A tyrosine on a strand, flanked by a loop aspartate and two helical tyrosines, marks this site on a bacterial HTH crp-type domain-containing protein. The binder is a nanobody. All structures and binding effects here are computed, with no experimental measurement behind them.

Target sequence: MFNLEYFANDNYKVLKFLYDNQIQVKDEYYIVLSQQEIADMVQFSKLKTNGIMQELREKGFIANYENKRRKYVITDIGYKVIELMSKIR

Starting nanobody: EVQLVESGGGVVQPGGSLRLSCAASGFTFGPAIMYWYRQAAGIERELIASILYPGKANYVDSVKGRFTISRDNSENTMYLQMNSLRAEDTGLYYCAAKTITAYGSTTYWGQGTLVTVSS

Predicted structure:
């Protein structure tokens, strides 16, 4: 399983931001934002944001939808993090 | 084996209410995106509501304010509360679930439950 402490700080802020900014097109939910746009909105440097986004992808919490740039999906384990963190105060 | 079993359909007068249930098994329910679709006779199946965990819901305009989607992850069950029903809500109501990995997504379908709104 994954380490919830990894999500105690900035990493969760990015994942939660992605979750909150999903759009729905028909039966699909995805994020259509560049990494620079994400960095600006979470108020992190681009370098920090790119690092977090890369790690979220490598750990399987998000993926690029159909290899499109700026189109991201949250995977089942990414949604599981949202569930678990919503229960922890 | 994935199973989605809808229930709660029936006949109701205009202005009435029904509550549909979708019992799910055979997959990890919590992270799945859950959907309600409906299909009137002679028309393509249409998405009417969806719900992300922990409970962020979206609706098409024609049901907004009248229908409420919800889920109980401890019971692996999704619900659709339908209020202020109209004749045009008549149709077969389907539950669907989407699961997503880094390699793609899979959508599972129920068999449907019939809702008839008639005076």

Numbering runs sequentially along each chain rather than by an antibody scheme. Every replacement is in the nanobody, and each candidate is compared with the parent sequence, the best design so far.

## Candidate 1

How does P31->I/Y35->K fare in CDR1, where P31 rests on target D76, and Y35 lies against target D27 and hydrogen-bonds to its backbone?

Prediction: It ranks far worse, with no reliable binding pose. Losing either proline's rigidity or tyrosine's contacts could be responsible.

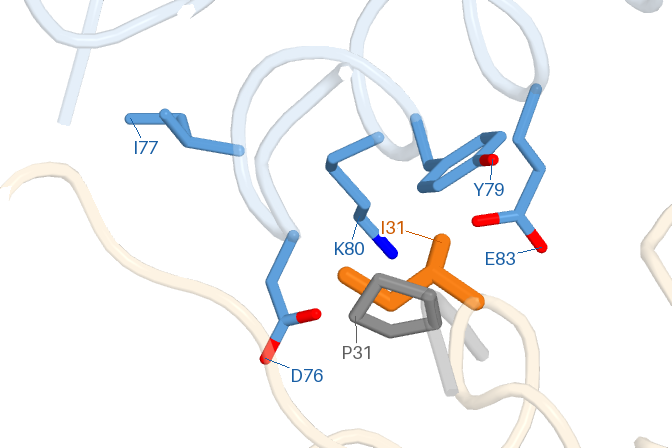
P31->I near target D76, Y79 and K80, with the old side chain gray, the new one orange and target residues blue. Dashes in these pictures mark polar contacts in a single prediction; only those that persist from model to model count as bonds in the text.

## Candidate 2

In CDR1, G30 has no steady partner. In CDR2, Y53 touches and hydrogen-bonds to target E83, while its backbone bonds to target Y19. What does G30->S/Y53->F do?

Prediction: The pair ranks higher and is carried forward. S30 hydrogen-bonds to target K80 and E83, and F53 keeps the packing and backbone bond. Serine's hydroxyl may compensate for the one tyrosine loses, though neither replacement can be credited alone.

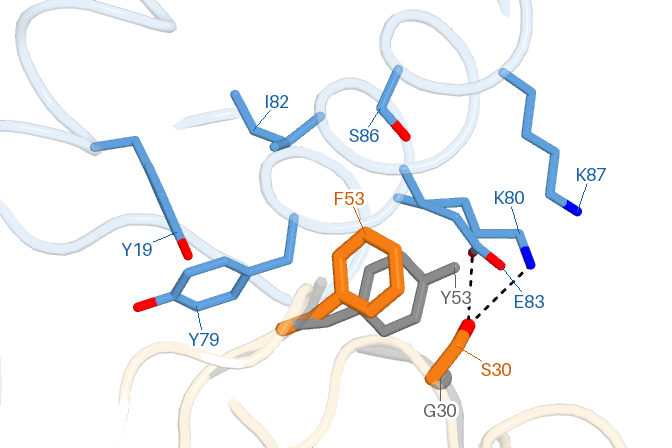
G30->S/Y53->F beside target Y19, K80 and E83.

## Candidate 3

CDR2's L52 nestles against target Y19, Y29 and Y79. CDR3's I100 touches target T75 and hydrogen-bonds through its backbone to target D76. What follows from L52->I/I100->F?

Prediction: Predicted binding is much weaker, and no convincing complex forms. Earlier branching at 52 or added bulk at 100 may spoil the fit.

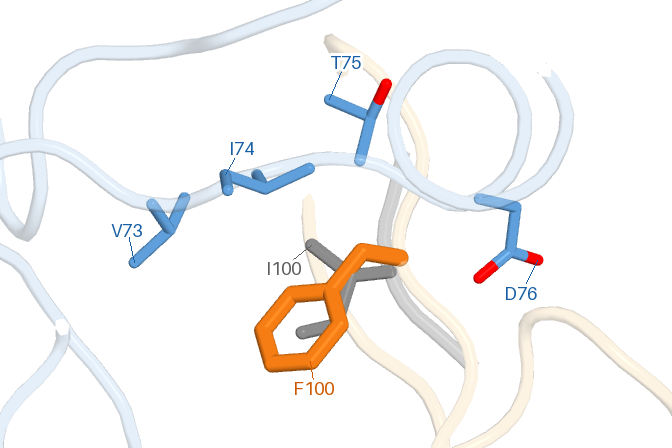
I100->F beside target V73, I74, T75 and D76.

## Candidate 4

What happens with Y103->D/T106->D, at two CDR3 positions lacking steady target contact?

Prediction: The candidate ranks far lower and cannot be placed confidently. Direct contacts offer no explanation, but two added negative charges might disturb the loop or repel this acid-rich site.

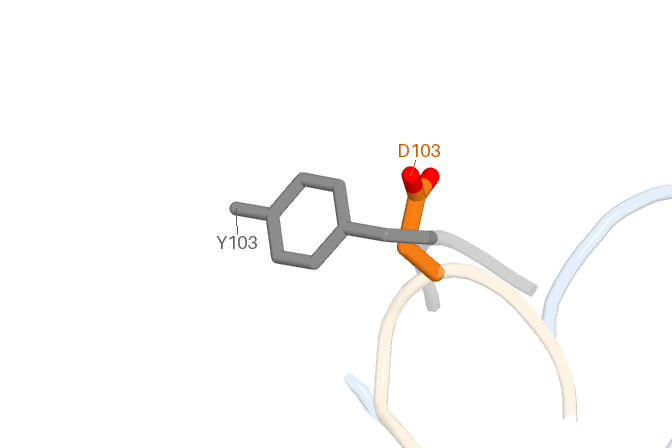
Y103->D laid onto the parent sequence's pose, with no target residue close enough to draw.

## Candidate 5

How does I100->H compare, given isoleucine's packing against target T75 and backbone bonds to target D76?

Prediction: It ranks worse. Histidine keeps the same contacts, so the cause is uncertain; an aliphatic side chain may suit T75 better than a polar ring.

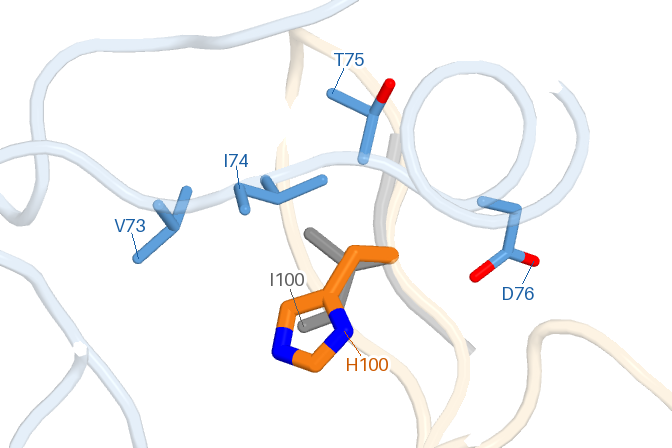
I100->H near target T75 and D76.

## Candidate 6

S50 in CDR2 hydrogen-bonds to target Q24 and Y29 and leans on the latter, while T99 in CDR3 grazes target D76. What comes of S50->T/T99->N?

Prediction: The pair is predicted to be advantageous and joins the parent sequence. T50 retains the Y29 contacts but drops Q24. CDR1 also shifts: F29 meets target I77 and K80, and A32's backbone bonds to target D76, while S30's bonds and P31's packing lapse. Either replacement could drive the gain.

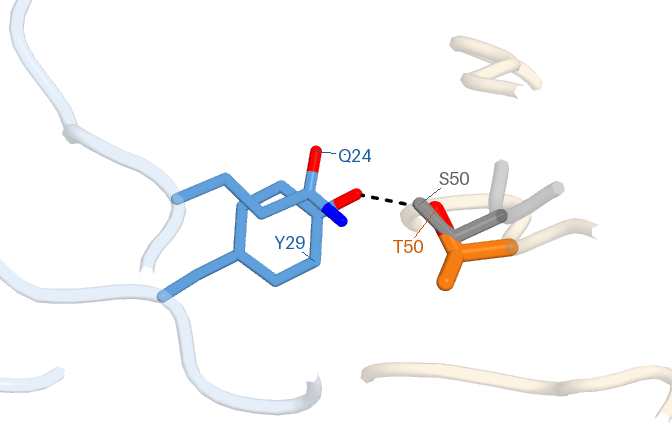
S50->T with target Q24 and Y29.

## Candidate 7

P31 now only brushes target D76. F53 lies against target Y79, K80 and E83, its backbone bonded to target Y19. Where does P31->H/F53->M rank?

Prediction: Far lower, without a dependable pose. Changing two residues facing the same helix may disrupt their joint fit.

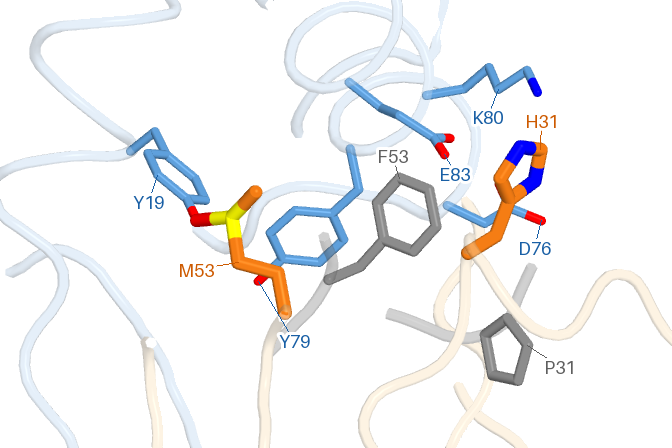
P31->H/F53->M among target Y19, D76, Y79, K80 and E83.

## Candidate 8

CDR3's K98 currently forms a salt bridge with target E28. What is the effect of K98->R?

Prediction: Predicted binding is weaker. Arginine bridges to target D27 instead and bonds to its backbone. Binder N58 gains a bond to target Y29, but binder F29 loses its packing and L52 leaves target Y79. Accommodating the larger cation may cost contacts elsewhere.

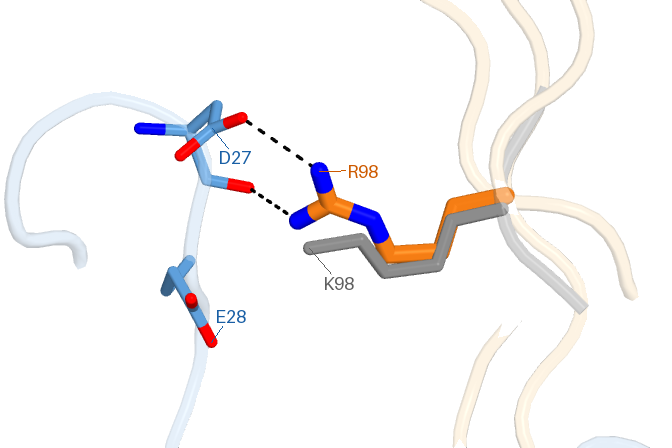
K98->R beside target D27 and E28.

## Candidate 9

N99 makes only glancing contact with target D76. How does N99->V fare?

Prediction: It is predicted to be highly damaging. Valine's contact is equally marginal. Binder S30, P31 and N58 gain contacts, while F29 and A32 lose theirs. A nonpolar side chain probably suits the neighboring carboxylate poorly.

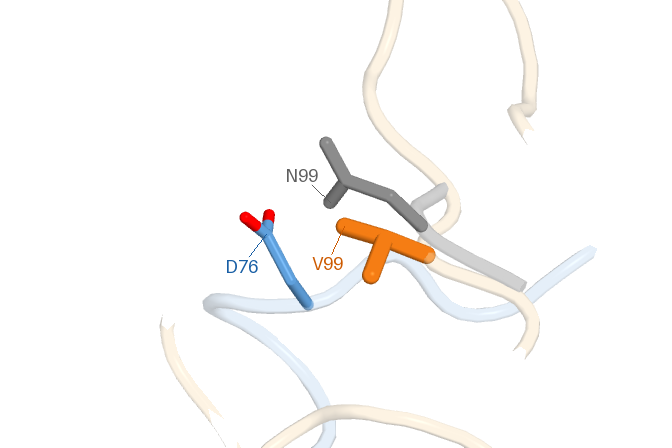
N99->V next to target D76.

## Candidate 10

What does P54->D do in CDR2, where proline rests against target E83?

Prediction: Predicted binding is stronger, and D54 is kept. It touches and hydrogen-bonds to target Y19, whose hydroxyl is a plausible donor for a carboxylate. In CDR1, S30 regains target K80 and E83 and P31 regains target D76, as the F29 and A32 contacts disappear. The new bond and a freer backbone may both help.

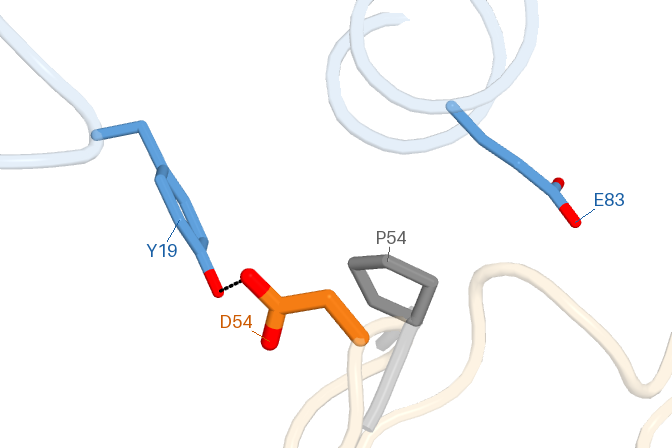
P54->D with target Y19 and E83.

## Candidate 11

K98 now makes a salt bridge with target D27 and bonds to its backbone. What follows from K98->N?

Prediction: This ranks far worse, with no trustworthy pose. Short, neutral asparagine cannot form the salt bridge, which likely anchors CDR3.

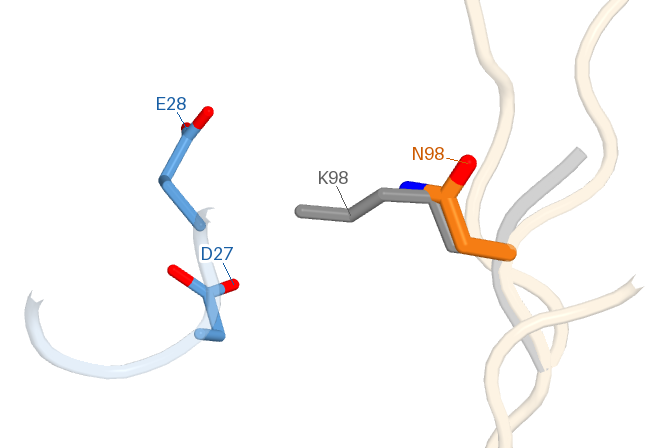
K98->N laid onto the parent sequence's pose, near target D27 and E28.

## Candidate 12

F53 sits among target Y19, Y79, I82 and E83. How does F53->M perform alone?

Prediction: It ranks lower. Methionine reaches the same residues, and binder K98 adds a salt bridge to target E28. A flat, rigid ring probably fits this tyrosine-lined patch better than a flexible chain.

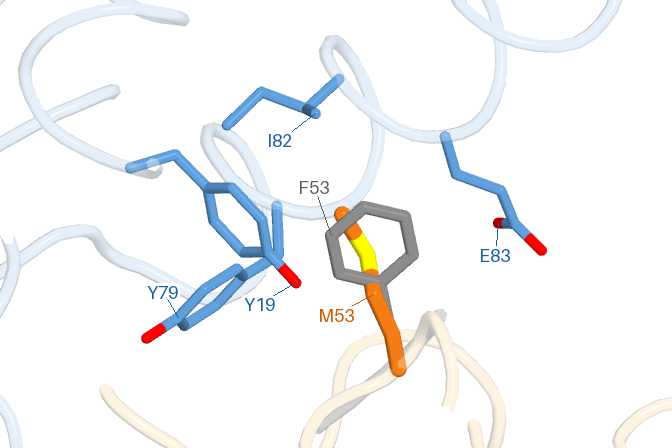
F53->M among target Y19, Y79, I82 and E83.

## Candidate 13

With P31 against target D76, Y79 and K80, what does P31->L bring?

Prediction: Much weaker predicted binding. Leucine trades target D76 for E83, and binder S30 loses its bond to target K80, although K98 gains a bridge to target E28. Compact proline may hold CDR1 in shape against the helix.

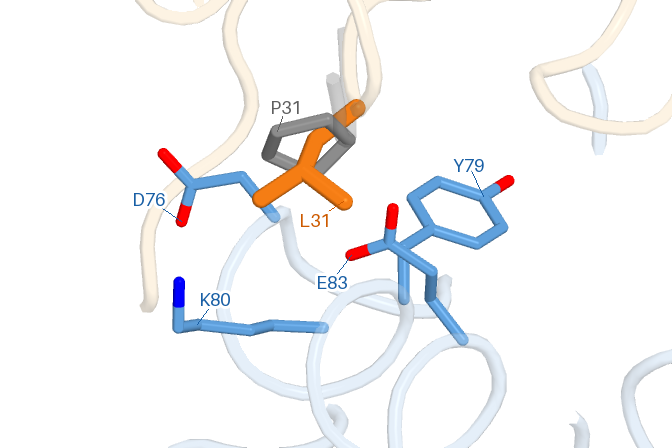
P31->L beside target D76, Y79, K80 and E83.

## Candidate 14

D54 touches and hydrogen-bonds to target Y19. Where does D54->T rank?

Prediction: Far below the parent sequence. Threonine makes both interactions too, so contacts do not explain the drop; aspartate's charge or backbone preferences may matter.

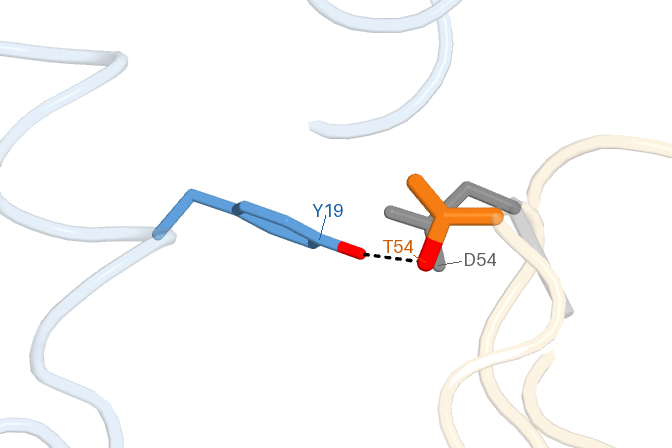
D54->T next to target Y19.

## Candidate 15

S30 bonds to target K80 and E83, while Y35 touches target D27 and bonds to its backbone. What happens with S30->G/Y35->F?

Prediction: The pair is predicted to be severely damaging. The nanobody adopts a different pose, with F35 against target L33 and E37 and no steady partner for G30. Either or both of the missing hydroxyls may help set the original orientation.

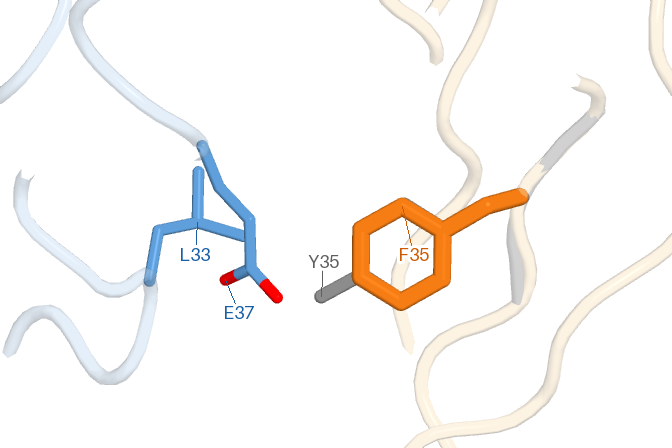
Y35->F near target L33 and E37, with the old binder laid onto the new pose.

## Candidate 16

L52 contacts target Y19 and Y29, and N99 now hydrogen-bonds to target D76. How does L52->V/N99->S compare?

Prediction: It ranks worse. S99 keeps the bond, but V52 reaches only Y29. Binder F53 loses target Y79, and N58 loses its bond to target Y29. Looser packing around valine is plausible, though serine may contribute.

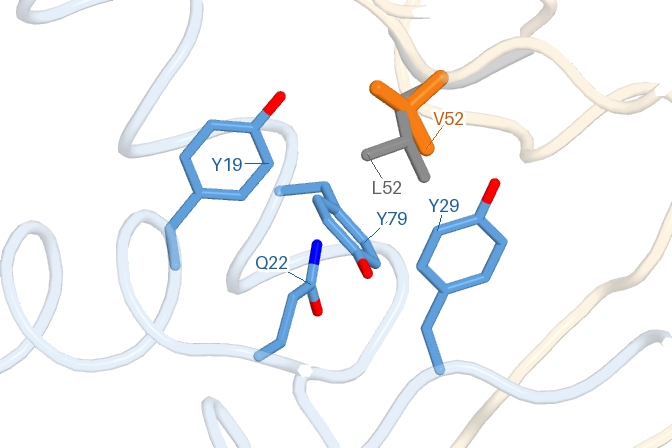
L52->V among target Y19, Q22, Y29 and Y79.

## What the target favors

Candidate 10 is the overall best. It carries G30->S/S50->T/Y53->F/P54->D/T99->N and ranks far higher than the start, with a confidently predicted interface.

Final nanobody: EVQLVESGGGVVQPGGSLRLSCAASGFTFSPAIMYWYRQAAGIERELIATILFDGKANYVDSVKGRFTISRDNSENTMYLQMNSLRAEDTGLYYCAAKNITAYGSTTYWGQGTLVTVSS

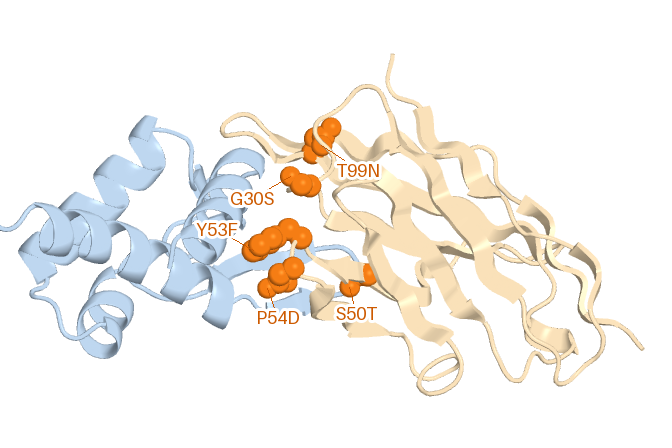
The final complex, with the target pale blue, the binder pale orange and side chains differing from the start as orange spheres.

The predictions favor a hydrophobic center, with binder I33, L52 and aromatic F53 covering target Y19, Y29 and Y79. Compact P31 sits against the target helix, and aliphatic I100 rests on target T75 while its backbone bonds to D76.

Around that center, they favor matched polar groups: lysine at 98 and tyrosine at 35 for target D27, aspartate at 54 for target Y19, and, on evidence from paired replacements, serine at 30 for target K80 and E83, threonine at 50 for target Y29 and asparagine at 99 for target D76.

They disfavor larger residues at 31, arginine or asparagine at 98, valine at 99 and paired acids at 103 and 106. Even methionine at 53, threonine at 54 and histidine at 100, which preserve their contacts, rank lower.